Q: The target is a lipocalin-like domain-containing protein from Bacteroidaceae: MVKFIFRIMMCVSLLAMTTACSEDEETPVVYQEVNYATMNGTWMLTEFNGAPLQEGQYVYITFNRKEHTFEMYENMGSMYSHKSTGSFEIEEDEDLGYILTGEYDYSHNPLKEYIVSEMTDETMKWTVKDNAEDVSVYTRCAEIPEDILNGSRSLK

The starting minibinder is: SEELKRLRREARDQMVEATRKYGERSGGKIDVEELFQFLYESGLSTISQPKLFYAYNQLEDELMEKYKDEISKMSSAEEVVELIRKVFA

A model of the two together, with the target as the first chain:
Amino acid sequence: MVKFIFRIMMCVSLLAMTTACSEDEETPVVYQEVNYATMNGTWMLTEFNGAPLQEGQYVYITFNRKEHTFEMYENMGSMYSHKSTGSFEIEEDEDLGYILTGEYDYSHNPLKEYIVSEMTDETMKWTVKDNAEDVSVYTRCAEIPEDILNGSRSLK
Amino acid sequence: SEELKRLRREARDQMVEATRKYGERSGGKIDVEELFQFLYESGLSTISQPKLFYAYNQLEDELMEKYKDEISKMSSAEEVVELIRKVFA
């Protein structure tokens, strides 16, 4: 009787101690599911190839969850600001997780395929599917600057 | 430098390929604004290689600044290919 009760109490104490240690050892990181709703809205590029952008560089992308479309405003090293539009899809890969794919409207060229990970309300990470060292970080923003929206230059 | 020369050659070769693909899509006809949009969207495939992407953008800028008017008078994508090969040799 006493021996059996003592063993049960030891197991409960050990389980409680294990649970407490697990809770104490980790800071919870809560990442969002990547889907059309969580992709939706406007994002700006804040890290490219693991580094901050150079002065004057920018990428802004607006995703539309209902139409599955994007608009991108980019200048990463041109005399001209550029706008592109296209379609996007979020696919789930058993091994890689969430994959961003798509197609540019004008050329019908495919986007690079990106693994989208570490999504929060504020940031997401893109990794080129075929190049794990090509990592970008996008940060949510409220709007694209008016001068970029209105000053996207036509080709001369 | 040898690296810059190599990057410019690679960017030129990709621009030639993009121009030929544009020609196939357009039936060989040139609309200069459509061509440059097509070249831009094609160059985005190099964005993961920043030095190559920058080199491609420099060639695109030069093509537009110096040769847009000449290209607007061309009747085929192959004429544009020959121009790109000539000016970015």

A: All structures and shifts in binding discussed here come from computation, without experimental confirmation.

Q: What does the binder substitution Asp61Tyr do?

A: It is predicted to be neutral, so the starting design remains the incumbent. Asp61, in helix 3, hydrogen-bonds to the target's Ser78 and the Met79 backbone. Tyrosine loses those bonds but still rests against Met79 and Tyr80, while binder Ile47 gains contacts. The added packing may offset the lost bonds.

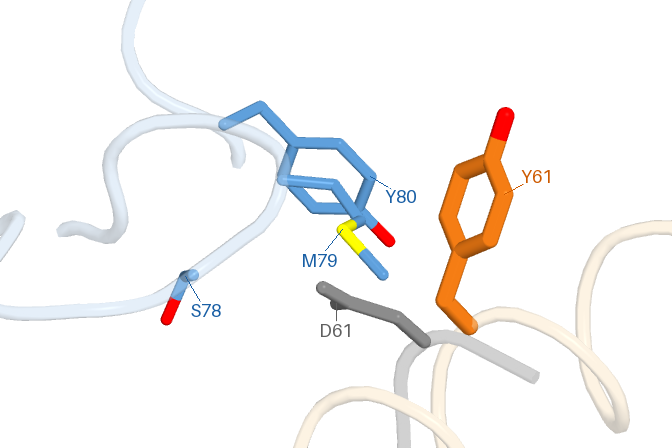
Asp61Tyr beside target Ser78, Met79 and Tyr80, with the old side chain gray, the new one orange and target residues blue. Dashes in these pictures mark polar contacts in a single prediction; the description keeps to bonds found in a majority of the models.

Q: And Gln37Lys + Glu41Asp?

A: This mutant is expected to be a weaker binder. In helix 2, Gln37 bonds to the target's Lys83 backbone, and Glu41 to its Tyr106–Ser107 loop. A shorter aspartate might not reach that loop, but the mutant has no reliable pose, and either substitution could be responsible.

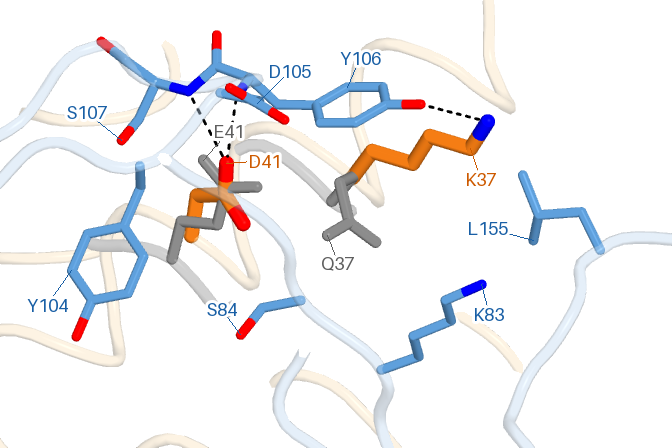
Gln37Lys + Glu41Asp near target Lys83, Tyr106 and Ser107.

Q: What about Glu41Arg + Asp61Ser?

A: Predicted binding is greatly reduced. Two acidic side chains that hydrogen-bond to separate target loops disappear together. The complex cannot be modelled with confidence, so the new contacts are unknown.

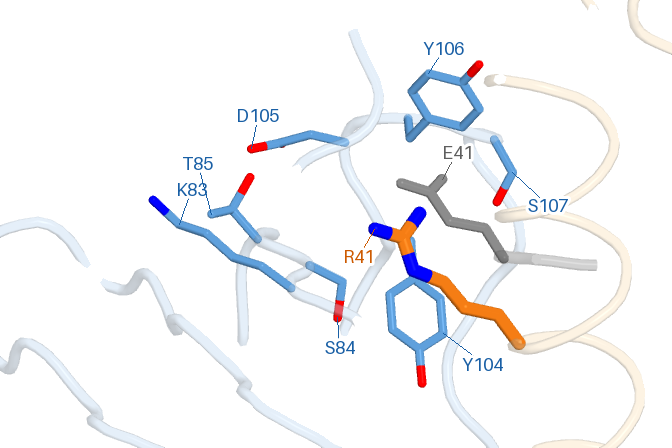
Glu41Arg near target Tyr104, Tyr106 and Ser107.

Q: How does Gln37Asn + Ser48Ala fare?

A: It is predicted to be deleterious. Asparagine shortens the reach toward the target's Lys83 backbone, and alanine removes the binder loop hydroxyl available to target Lys112 and Asp134. Either could matter, though no dependable pose emerges to tell.

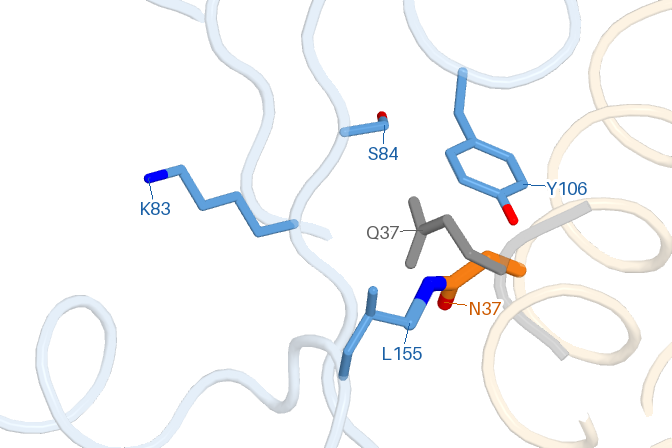
Gln37Asn near target Lys83 and Tyr106.

Q: What happens with Pro50Lys + Leu52Val?

A: The pair is predicted to strengthen binding and becomes the incumbent. In helix 3, Lys50 lies against target Phe48 as proline did, and neither residue at 52 makes steady target contact. Binder Leu44 and Ser45 gain hydrogen bonds to target Lys112 and Pro110, while some other contacts lapse. A small repositioning may explain the gain, but neither substitution is isolated.

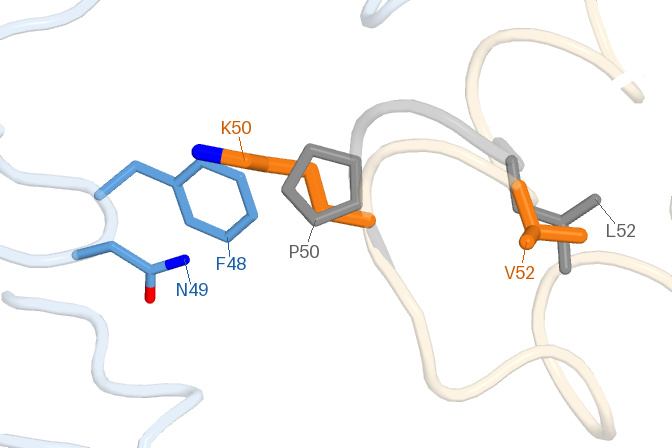
Pro50Lys + Leu52Val with target Phe48 and Asn49.

Q: What does Glu41Asn do to that incumbent?

A: It is predicted to weaken binding sharply, leaving no trustworthy pose. Glu41 lies along the target's Tyr104 and Tyr106 and bonds to both the side chain and backbone of Ser107. Shorter and uncharged, asparagine probably cannot reproduce that arrangement.

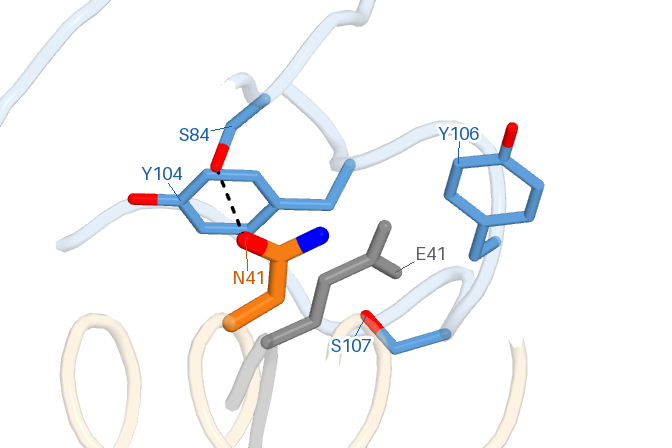
Glu41Asn near target Tyr104, Tyr106 and Ser107.

Q: And Arg25Gln + Asp61Met?

A: A much weaker binder is expected, with its placement uncertain. The incumbent's Arg25 reaches from helix 1 to the target's Tyr106 backbone, and Asp61 bonds to target Ser78 and Met79. Since tyrosine is tolerated at 61, losing the aspartate's bonds seems an incomplete explanation.

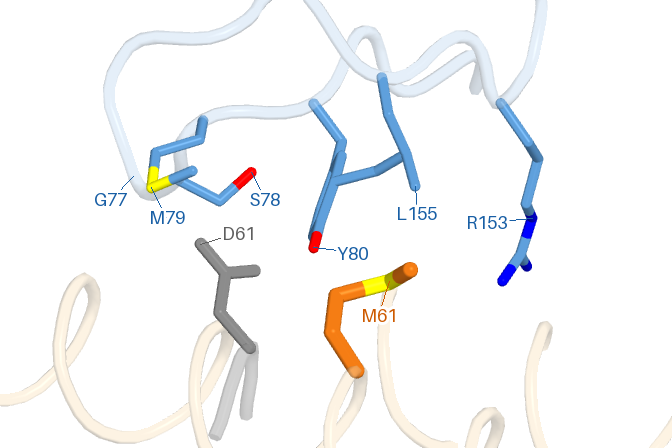
Asp61Met near target Ser78, Met79 and Tyr80.

Q: What comes of Glu33Asp + Gly43Ala?

A: Predicted binding is improved, and both helix 2 substitutions are carried forward. Position 33 only grazes target Leu155 before and after, and Ala43 adds a faint touch on target Lys112. The contacts do not explain the gain, although alanine generally stabilizes a helix better than glycine.

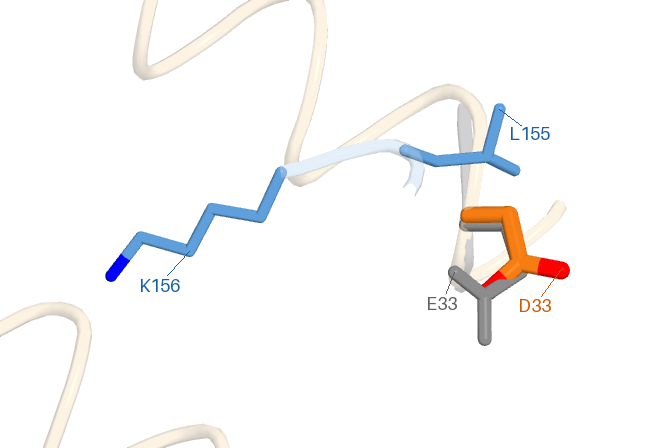
Glu33Asp near target Leu155 and Lys156.

Q: How about Leu44Phe?

A: It is predicted to be deleterious. Leu44 sits against the target's Met72 and Tyr104, and its backbone bonds to Lys112. Phenylalanine keeps Met72 but meets Glu74, giving up Tyr104 and the bond. The rigid ring seems to fit less well than branched leucine.

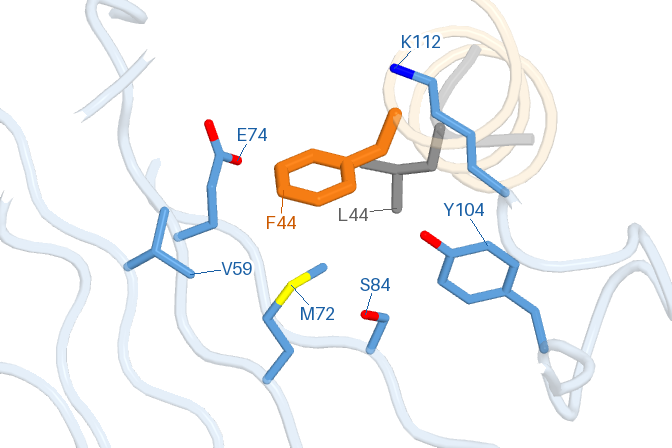
Leu44Phe among target Met72, Glu74, Tyr104 and Lys112.

Q: What is the result of Glu41Met?

A: Predicted binding is heavily reduced, and no convincing pose is found. Methionine has roughly glutamate's length but lacks its carboxylate, which suggests that covering the target's Tyr104 and Tyr106 is insufficient without the hydrogen bonds to Ser107.

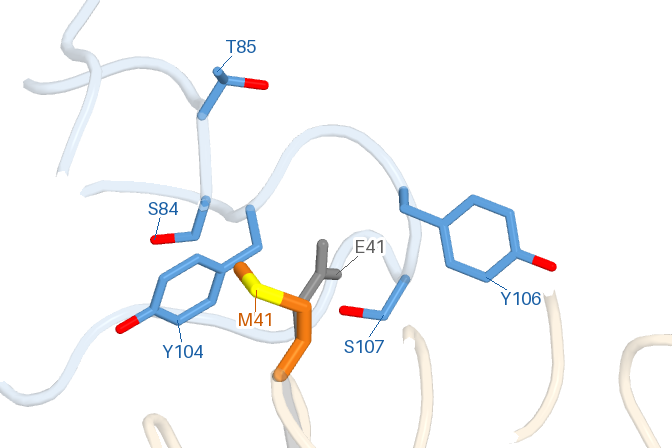
Glu41Met, laid onto the earlier design's pose, near target Tyr104, Tyr106 and Ser107.

Q: And Tyr40His?

A: This mutant is expected to be a much stronger binder and takes over as the incumbent. Like tyrosine, histidine bonds from helix 2 to target Glu74 and leans on His82. Binder Phe53 also gains contact with target Met76. The smaller ring may let the surfaces settle together better, though such similar contacts hardly explain the size of the gain.

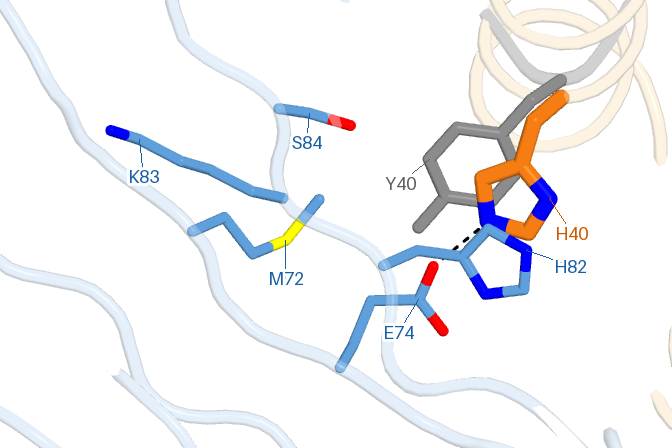
Tyr40His beside target Glu74 and His82.

Q: What does Glu41Arg do alone?

A: It is predicted to be strongly deleterious. Arginine still touches target Tyr104, but abandons Tyr106 and Ser107 for Ser84, Leu155 and the Asp105 backbone. Binder Glu34 and Gln37 also lose their bonds to target Tyr106 and Lys83. A long hydrogen-bond donor apparently disrupts a network built around an acceptor.

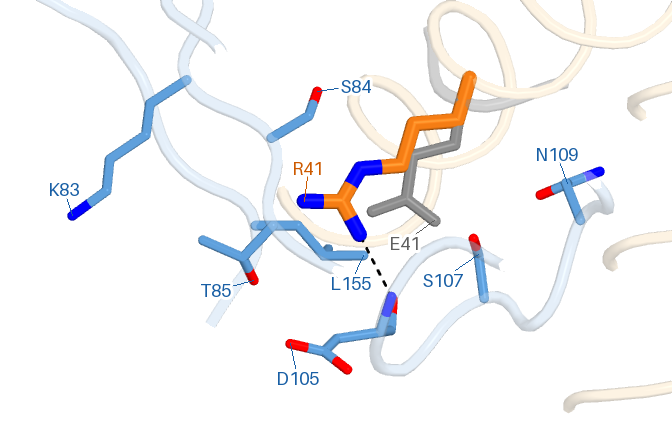
Glu41Arg among target Ser84, Asp105, Ser107 and Leu155.

Q: How does Gly23Ala + Lys50Ser compare?

A: Predicted binding is essentially unchanged, and the incumbent stays. Position 23, in helix 1, has no lasting target contact either way. Serine keeps the contact with target Phe48 but lacks the salt bridge that the incumbent's Lys50 makes with target Asp134, hinting that this bridge contributes little.

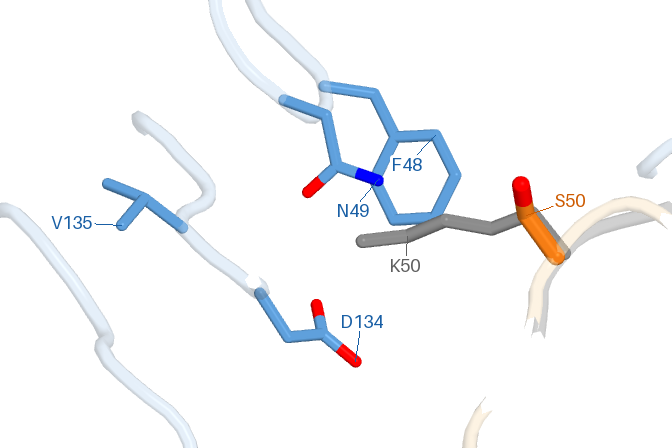
Lys50Ser near target Phe48 and Asp134.

Q: What about Glu34Val + Leu44Tyr?

A: Together they are predicted to weaken binding substantially. Valine forfeits Glu34's hydrogen bond and packing with target Tyr106. Tyr44 bonds to target Glu74 but loses Tyr104 and Lys112, and binder Gln37, Phe38 and Glu41 each lose a contact with the target's Tyr106–Ser107 loop. Both substitutions plausibly contribute.

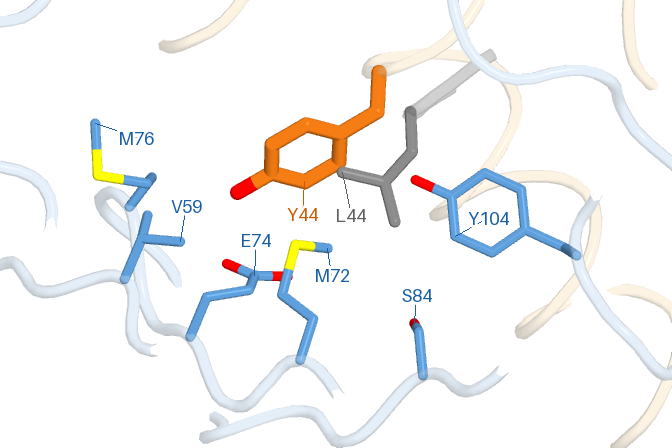
Leu44Tyr among target Met72, Glu74 and Tyr104.

Q: And Asp33Gln + Ile47Ser?

A: A weaker binder is expected. Position 33 still only brushes target Leu155. In the binder's loop, the backbone bond from Ile47 to target Lys112 goes, as does the one from Leu44, while Thr46 gains one. That rearrangement may be the cost, despite a new salt bridge from binder Glu60 to target Arg153.

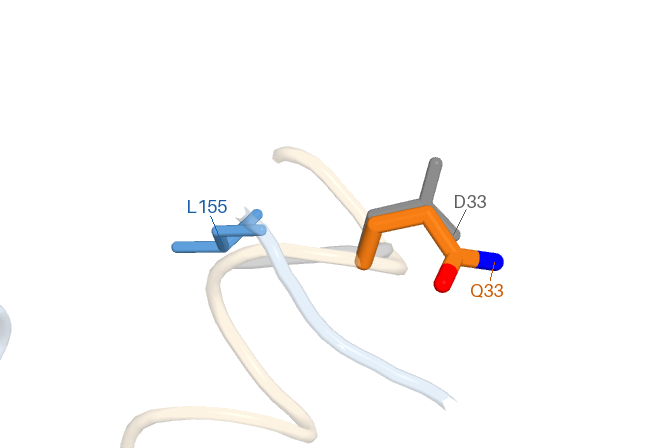
Asp33Gln near target Leu155.

Q: What does Lys50Asn do?

A: It is predicted to be neutral and is not kept. Asparagine maintains contact with target Phe48, while the salt bridge to target Asp134 and the bond from binder Leu44 to target Lys112 both vanish. Neither appears essential on this evidence.

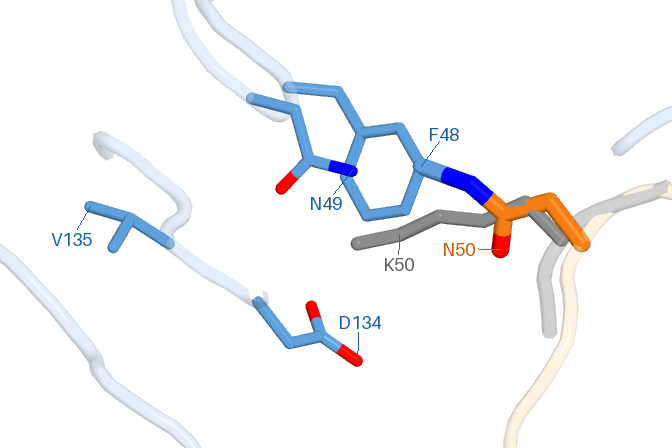
Lys50Asn near target Phe48 and Asp134.

Q: How does Leu44Tyr + Asp61Leu fare?

A: Predicted binding is greatly reduced. Tyr44 retains target Met72 and Tyr104 and bonds to Glu74, but loses the Lys112 bond. Leu61 keeps only target Met79, and binder Asn57 and Glu65 lose their contact with Ser78 and bond to Tyr80, respectively. Crowding at 44 and a looser hold on this loop may combine.

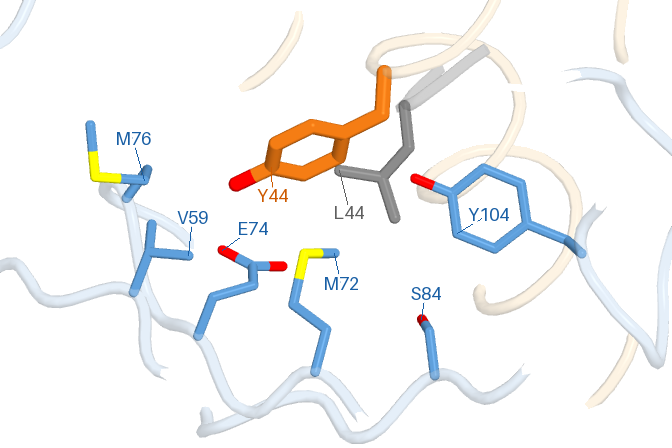
Leu44Tyr beside target Met72, Glu74 and Tyr104.

Q: Which design is best overall?

A: The incumbent carrying Glu33Asp + Tyr40His + Gly43Ala + Pro50Lys + Leu52Val has a confidently modelled interface and is expected to bind far more strongly than the starting design. Its sequence is: SEELKRLRREARDQMVEATRKYGERSGGKIDVDELFQFLHESALSTISQKKVFYAYNQLEDELMEKYKDEISKMSSAEEVVELIRKVFA

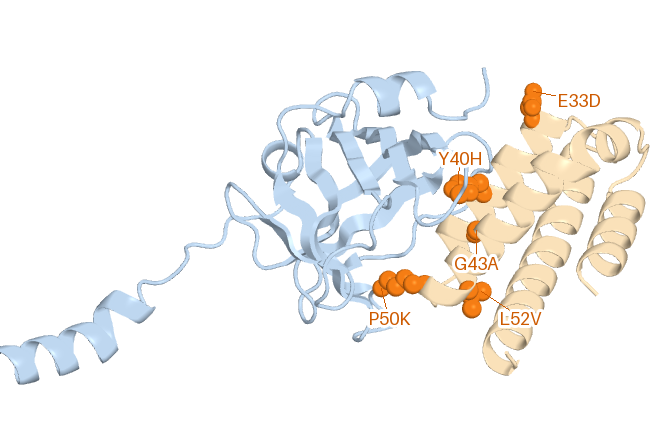
The final complex, with the target pale blue, the binder pale orange and side chains that differ from the start as orange spheres.

Q: What does this target want from a binder?

A: The predictions favor a helix 2 that keeps glutamate at 41, bonding to target Ser107 beside Tyr104 and Tyr106. Asparagine, methionine and arginine there are each very costly. Histidine is preferred over tyrosine at 40, facing target Glu74 and His82. At 44, against target Met72 and Tyr104, leucine is favored and aromatic rings are best avoided.

Binder Arg25, Glu34 and Gln37 supply further hydrogen bonds, and Ile47 bonds to target Lys112 through its backbone. Keeping them looks prudent, although they are only ever replaced alongside another residue.

In helix 3, position 50 touches target Phe48 and accepts lysine, serine or asparagine with little predicted difference. At 61, the predictions favor aspartate or tyrosine, both of which contact target Met79 and Tyr80. Serine, methionine and leucine there appear only in double mutants with much weaker predicted binding, so their individual effects remain uncertain.